# Side-chain chemistry of a minibinder against a DUF6148 family protein

A protein surface that mixes nonpolar and charged groups poses two problems at once: a binder must cover the hydrophobic side chains without leaving the neighbouring charges buried and unpaired. The mostly helical site considered here, on a DUF6148 family protein from Bacillales, intersperses aromatic and aliphatic residues with acidic and basic ones. An 81-residue minibinder meets it with two helices. All structures are computed, and every statement about binding rests on a predicted score for the interface, not on measurement.

Target sequence: MSNIKNELVDAQEMLKLWRDAEKNLASGRVKSYAVGSRNLTYLDLKEITERITYWENKVKKLKILASGRQIRRAKRFIPRDL

Starting binder: SSEEEEELLEQMQFAESLMEQVRAWIEDVKRQLRQAQQQQQQQQQQQQQQQEEEELEALLRDLMKFYSSLMKLMRKMRSLQ

Here is the predicted structure of the unmutated complex.
Amino acid sequence: MSNIKNELVDAQEMLKLWRDAEKNLASGRVKSYAVGSRNLTYLDLKEITERITYWENKVKKLKILASGRQIRRAKRFIPRDL
Amino acid sequence: SSEEEEELLEQMQFAESLMEQVRAWIEDVKRQLRQAQQQQQQQQQQQQQQQEEEELEALLRDLMKFYSSLMKLMRKMRSLQ
């Protein structure tokens, strides 16, 4: 539980840092210069977005784990969509 | 986990590649700025030349800000290893 809370804080910081990097890249001047120099492609921008998505998903998972959610209802043995 | 460790290493490699690119961009902009300043010293100052210097300085500040955000990413990722 406490280790999960530390992991959540770390994941939240990673998410913030990738979002800050994306914001600073998207400032118009940097993006325009990079496109003109042929050193920044849409694939590079997509990779930044993918890293943001990775940390968003990890934050979501860690928030659930940190909340200690339990299954509070009686379960059926096997869900019908198996 | 091994899978999470591999993902972190891939993110570090990507960020390091971006930092190398941005470092090269910073040096290129610094060179252009020096050239513009040298031309201003050799000729009487023109309003158009001064505006070019201001735009290059703004670009340099934005590039350094982007580089700084990548450095913070690298520092944090290294602390997680």

Each round introduces mutations into the parent, the best binder so far, and is judged against it.

## Round 1: E55F and F66L

With E55F and F66L, predicted affinity increases. Both lie in the binder's second helix. Position 55 trades a salt bridge with target R29 for packing against the same arginine, while L66 retains the phenylalanine's contacts with target A21, N24 and L25. Elsewhere, binder E7 gains a salt bridge to target R51 and binder W25 reaches target L25. The smaller leucine may let the helices settle closer, but neither mutation is tested alone. This variant becomes the parent.

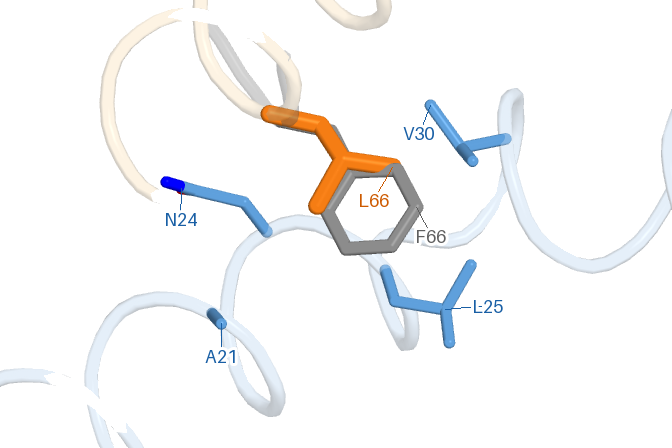
F66L beside target A21, N24, L25 and V30, with the old side chain gray, the new one orange and target residues blue. Here and below, any dashes link polar atoms that lie close in one sampled model; the discussion ignores those that don't recur across predictions.

## Round 2: E4D and K65I

E4D with K65I leaves predicted affinity about the same. Near the start of the first helix, the shorter D4 keeps the salt bridge to target K58 and adds a hydrogen bond to target Y54. In the second helix, I65 only grazes target N24, against which the lysine rested. The effects may be small or may cancel, and the parent stays.

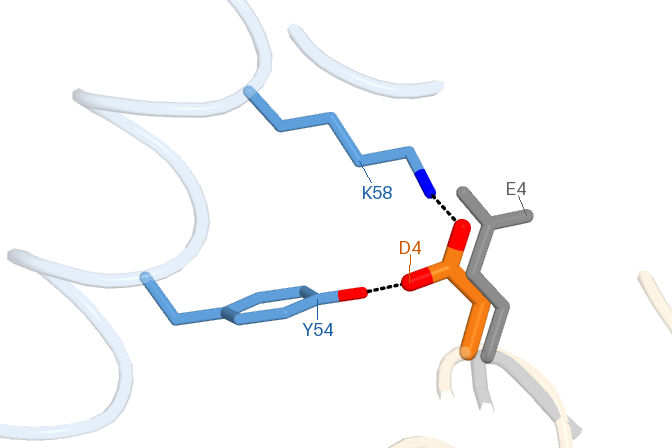
E4D with target Y54 and K58.

## Round 3: E4D and Q13E

Pairing E4D with Q13E makes no appreciable difference to the ranking. D4 again engages target Y54 and K58, while binder position 13 has no lasting target contact as either amide or acid. The extra hydrogen bond seems insufficient to improve on the parent.

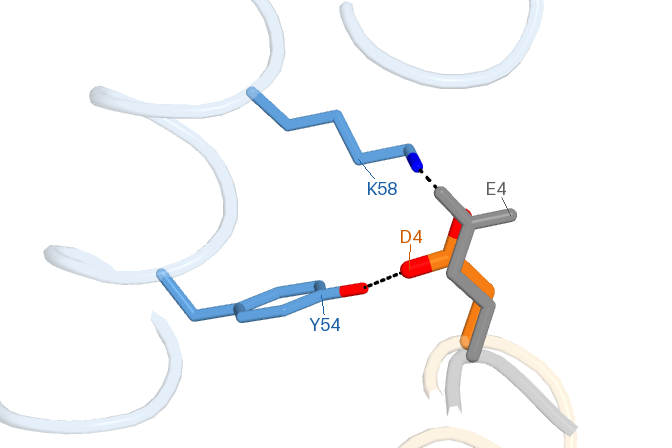
Target Y54 and K58 around the E4D mutation.

## Round 4: E4D and S17R

The E4D, S17R variant ranks level with the parent. D4 behaves as before, and the long arginine reaches from a previously uninvolved first-helix position to form a salt bridge with target E47. Ion pairs often repay little more than the cost of displacing water, which may apply here.

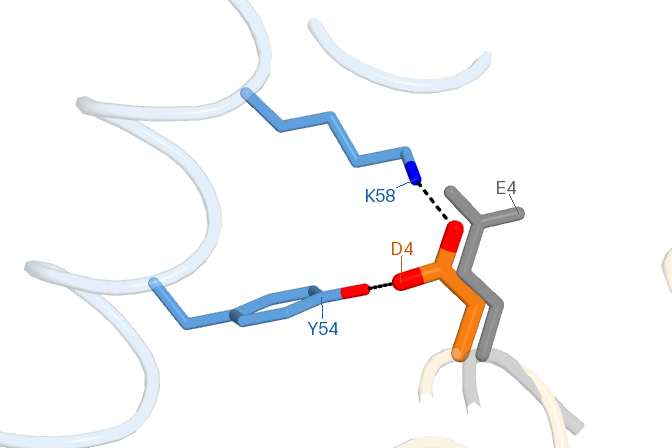
E4D shown against target Y54 and K58.

## Round 5: E4R and E7N

E4R and E7N together give a poorer predicted binder. R4 places a positive charge beside target K58, where the glutamate formed a salt bridge. N7 still lies against target Y54 but loses the ion pair with target R51. Repulsion at position 4 is a plausible cause, although the mutations are not separated.

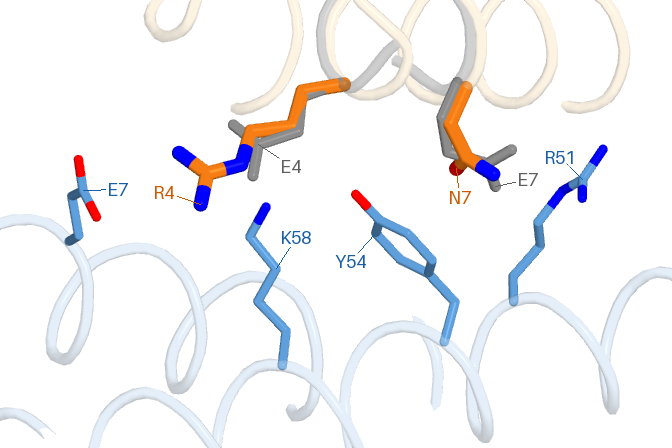
E4R and E7N with the target's E7, R51, Y54 and K58.

## Round 6: Q11I and V29L

Predicted affinity falls sharply with Q11I and V29L. In the parent, Q11 hydrogen-bonds to target W18 and W55 and rests against target R51, while V29, further along the first helix, touches target Y33. The variant cannot be placed reliably on the target, so its contacts are unknown. Isoleucine cannot make the amide's hydrogen bonds, which suggests one explanation, but the bulkier L29 may also contribute.

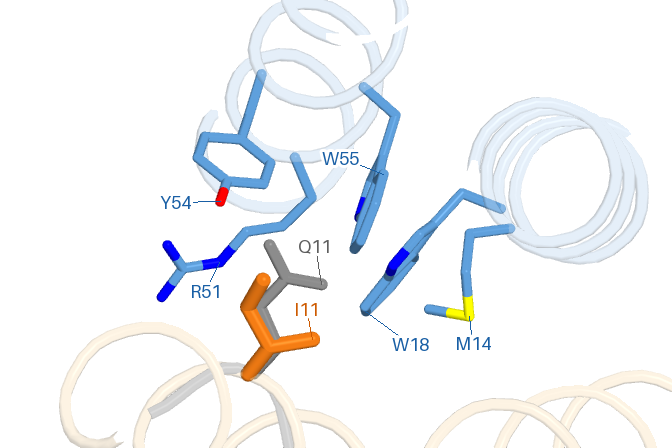
Q11I, laid onto the parent's pose, with target M14, W18, R51, Y54 and W55.

## Round 7: L63I and L66I

The variant carrying L63I and L66I ranks lower. In the middle of the second helix, position 63 shifts from target V30 to Y33, and I66 gives up target A21 while picking up V30. Binder K65 and S69 both lose contact with target N24. Isoleucine matches leucine in size but branches nearer the backbone, so the loss probably reflects shape.

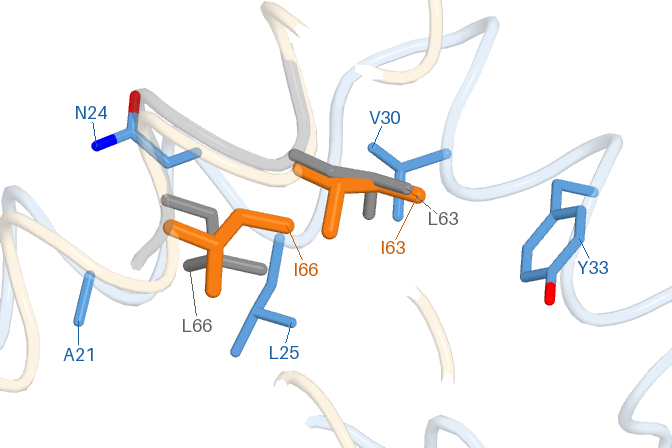
L66I and L63I among target A21, N24, L25, V30 and Y33.

## Round 8: Q11I and F14R

Q11I combined with F14R is far inferior by the score. No dependable binding geometry emerges. The parent's F14, one helical turn from Q11, lies against target W18, E47 and I48. Arginine might pair with that glutamate, but it would also bring charge to a largely nonpolar patch. Both variants containing Q11I fare badly, which casts suspicion on it without clearing F14R.

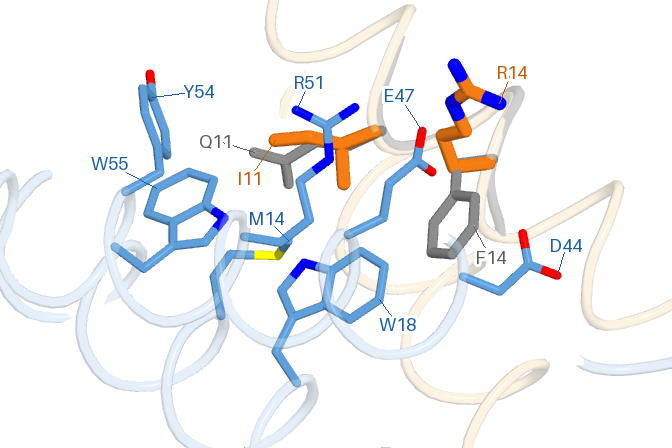
Q11I and F14R, superimposed on the parent's pose, with target M14, W18, D44, E47, R51, Y54 and W55.

## Round 9: E7Q and L59I

Predicted affinity is lower for E7Q with L59I. Q7 loses the salt bridge to target R51, although binder E10 takes over that pairing. In the second helix, I59 keeps target R29 and Y33 but loses V30, and binder F55 comes away from target R29. Looser packing around position 59 may therefore matter more than the lost charge.

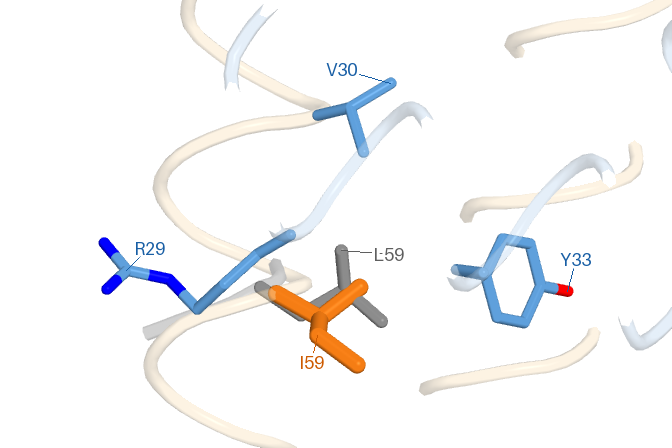
L59I beside target R29, V30 and Y33.

## Round 10: A15K and D28G

A15K and D28G produce a much poorer predicted binder. Its position on the target is too uncertain to interpret. In the parent, A15 sits at the fringe of target W18 and D28 hydrogen-bonds to target Y33. Lysine could crowd the tryptophan, and glycine could destabilise the first helix, but the two possibilities cannot be distinguished.

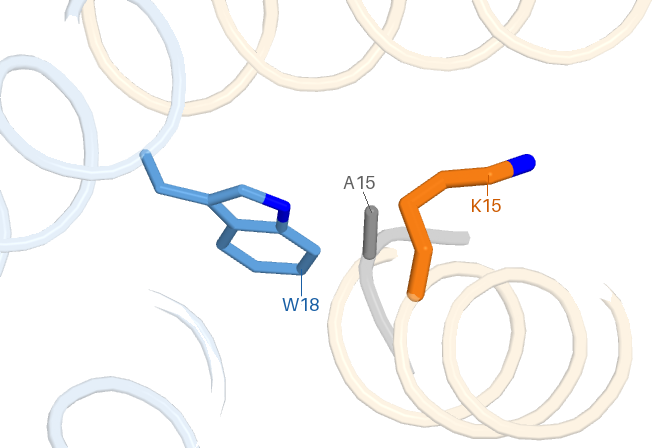
A15K next to target W18.

## Round 11: E4D and Q45D

With E4D and Q45D, predicted affinity is much higher. D4 makes its familiar hydrogen bond to target Y54 and salt bridge to target K58. Position 45, in the binder's loop, has no persistent target contact before or after. Because E4D brought no gain with three other partners, Q45D or the combination is implicated, yet the contacts do not explain the improvement. This variant becomes the parent.

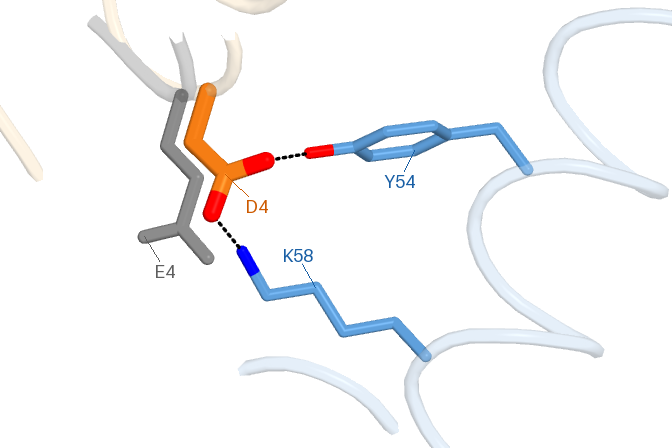
The E4D mutation near target Y54 and K58.

## Round 12: E7A and Q32S

Introducing E7A and Q32S leaves the ranking essentially unchanged. A7 still touches target Y54 but cannot pair with target R51. S32 loses the glutamine's marginal contact with target Y33, and binder D28 loses its hydrogen bond to that tyrosine. These polar interactions thus appear dispensable, which argues against blaming position 7 for rounds 5 and 9. The parent is retained.

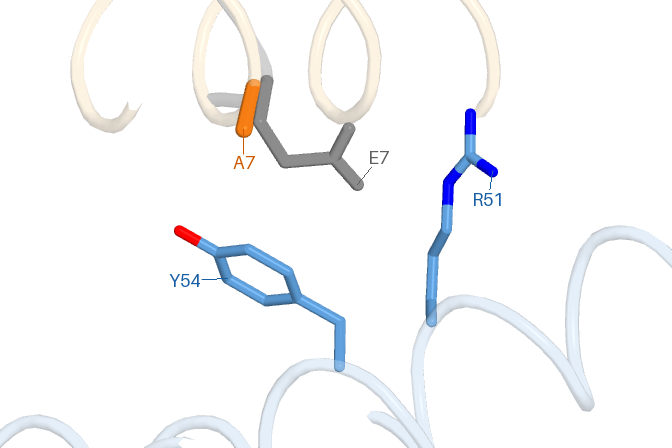
E7A with target R51 and Y54.

## Round 13: K65Y and L80K

Predicted affinity decreases with K65Y and L80K. Y65 replaces the lysine's packing on target N24 with a hydrogen bond involving the backbone. At the end of the second helix, K80 forms a salt bridge with target D10 but gives up the leucine's packing on target D10 and M14. The new polar contacts may not compensate for uncovering the methionine.

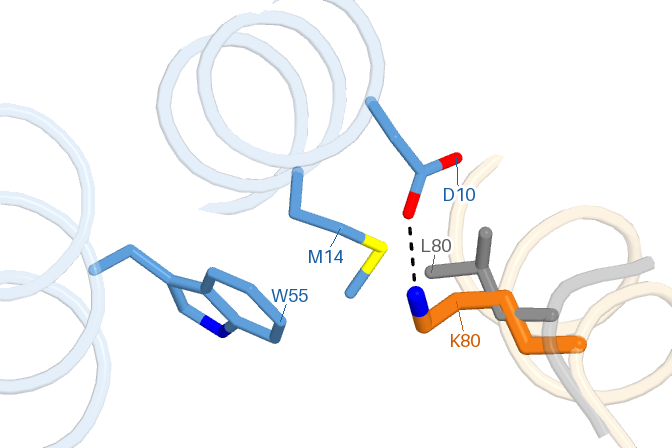
L80K with target D10, M14 and W55.

## Round 14: S69G and L73K

The S69G, L73K variant ranks far lower. G69 loses the serine's hydrogen bond to target N24. K73 still lies against target L17 and W18 and hydrogen-bonds to the L17 backbone, but no longer reaches target M14. A charge in this hydrophobic patch is probably costly, and glycine may also weaken the second helix.

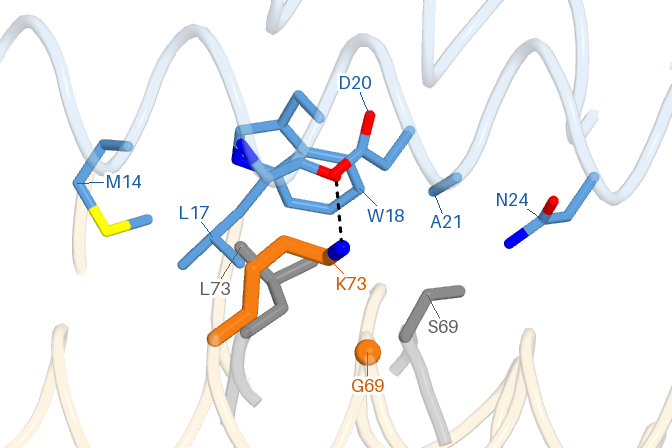
L73K and S69G facing target M14, L17, W18, D20, A21 and N24.

## Round 15: L59Q and L80N

L59Q with L80N is inferior to the parent by the score. Q59 hydrogen-bonds to the backbone of target R29 but, like I59, loses target V30. N80 keeps no stable target contact, and binder W25 slips away from target L25 and A34. Both leucines seem to supply nonpolar packing that amides do not, although their shares are unresolved.

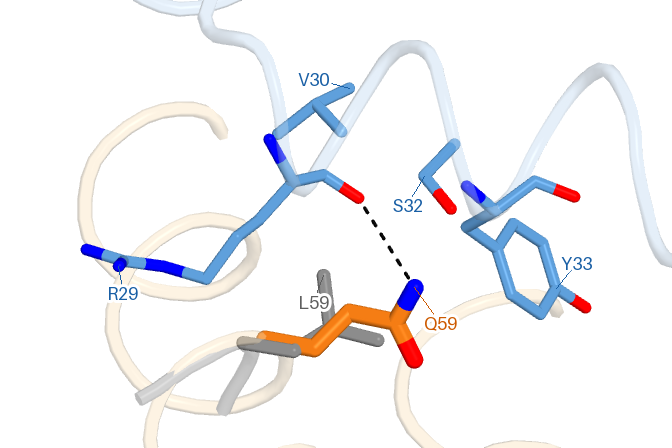
L59Q beside target R29, V30, S32 and Y33.

## Round 16: Q21D and F55H

Q21D and F55H leave predicted affinity roughly where it was. D21, in the first helix, loses a glancing contact with target N39, while H55 lies against target R29 as the phenylalanine did. Either ring appears adequate beside this arginine, and the parent stays.

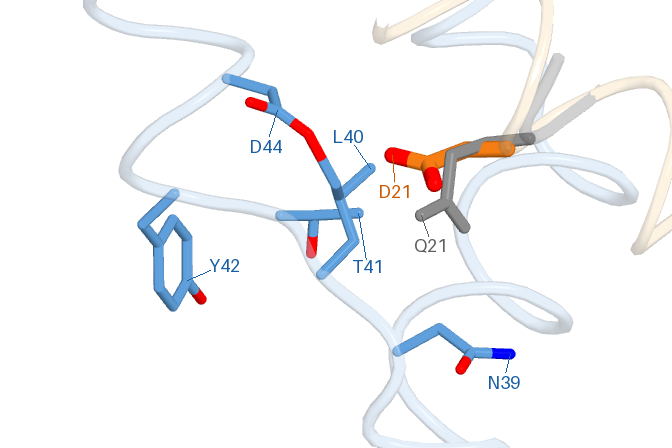
Q21D near target N39, L40, T41, Y42 and D44.

## Round 17: Q11S and L66W

The design bearing Q11S and L66W ranks below the parent. The short S11 hydrogen-bonds to target R51 instead of W18 and W55. W66 adds contact with target V30 and a hydrogen bond to the target A21 backbone, but binder W25 loses target L25 and binder S69 loses its bond to target N24. The serine may be too short, the tryptophan too bulky, or both.

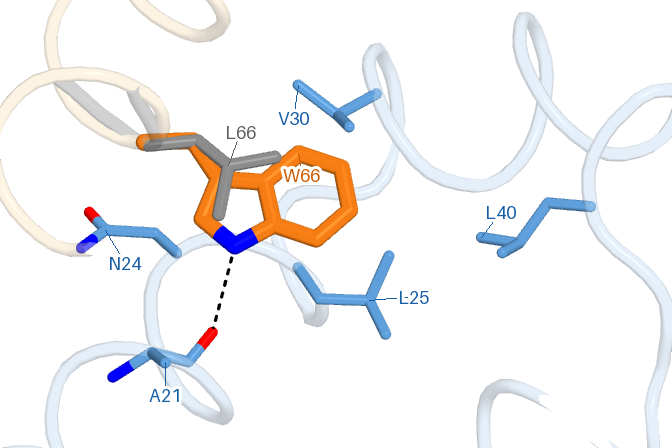
L66W among target A21, N24, L25, V30 and L40.

## Round 18: S17R and K76R

With S17R and K76R, predicted affinity shows no clear change. R17 forms salt bridges with target D44 and E47, again without evident benefit. R76, late in the second helix, preserves the lysine's salt bridges to target D10 and E13 and its packing on target M14 and L17. Either long, basic side chain seems suitable, and the parent is kept.

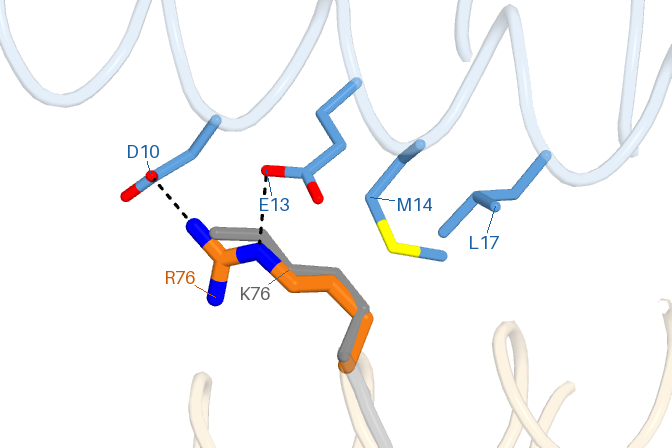
K76R with target D10, E13, M14 and L17.

## The final design: E4D, Q45D, E55F and F66L

The best design is that of round 11, which also carries the mutations of round 1. Its predicted affinity is far higher than that of the starting binder, and its interface is modelled with confidence.

Final binder: SSEDEEELLEQMQFAESLMEQVRAWIEDVKRQLRQAQQQQQQQQDQQQQQQEEEFLEALLRDLMKLYSSLMKLMRKMRSLQ

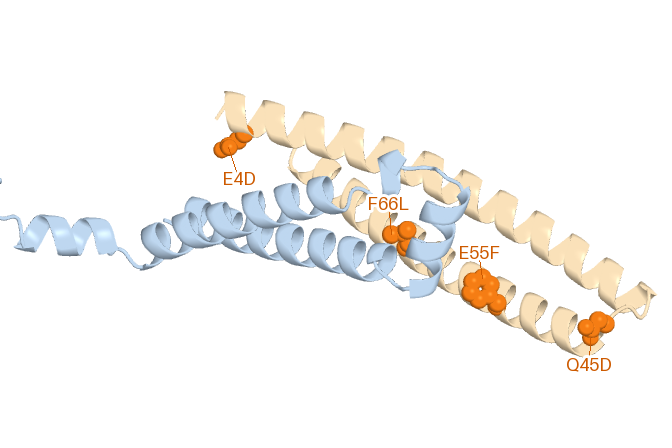
The final complex, with the target pale blue, the binder pale orange and the side chains that differ from the start as orange spheres.

## What the target asks of a binder

Because mutations come in pairs, preferences at single positions remain inferences. On the binder's first helix, the predictions favor glutamine at 11, bridging target W18 and W55, and phenylalanine at 14, against target W18 and I48. Binder W25 and V29 cover target Y33, although W25 is never varied. On the second helix, they favor leucines at 59, 63 and 66 over target N24, L25 and V30, and at 73 and 80 over target M14, L17 and W18.

Around this core, the predictions favor an acid at binder position 4 facing target K58, lysine or arginine at 76 facing target D10 and E13, and phenylalanine or histidine at 55 beside target R29. Aspartate at loop position 45 is favored together with D4, for reasons the contacts do not reveal. Salt bridges from binder positions 7 and 17 appear optional.

The changes to avoid, by these predictions, are replacing Q11, putting charged or polar groups on the hydrophobic patches, exchanging interface leucines for isoleucine or tryptophan, placing a positive charge beside target K58, and introducing glycine into the helices.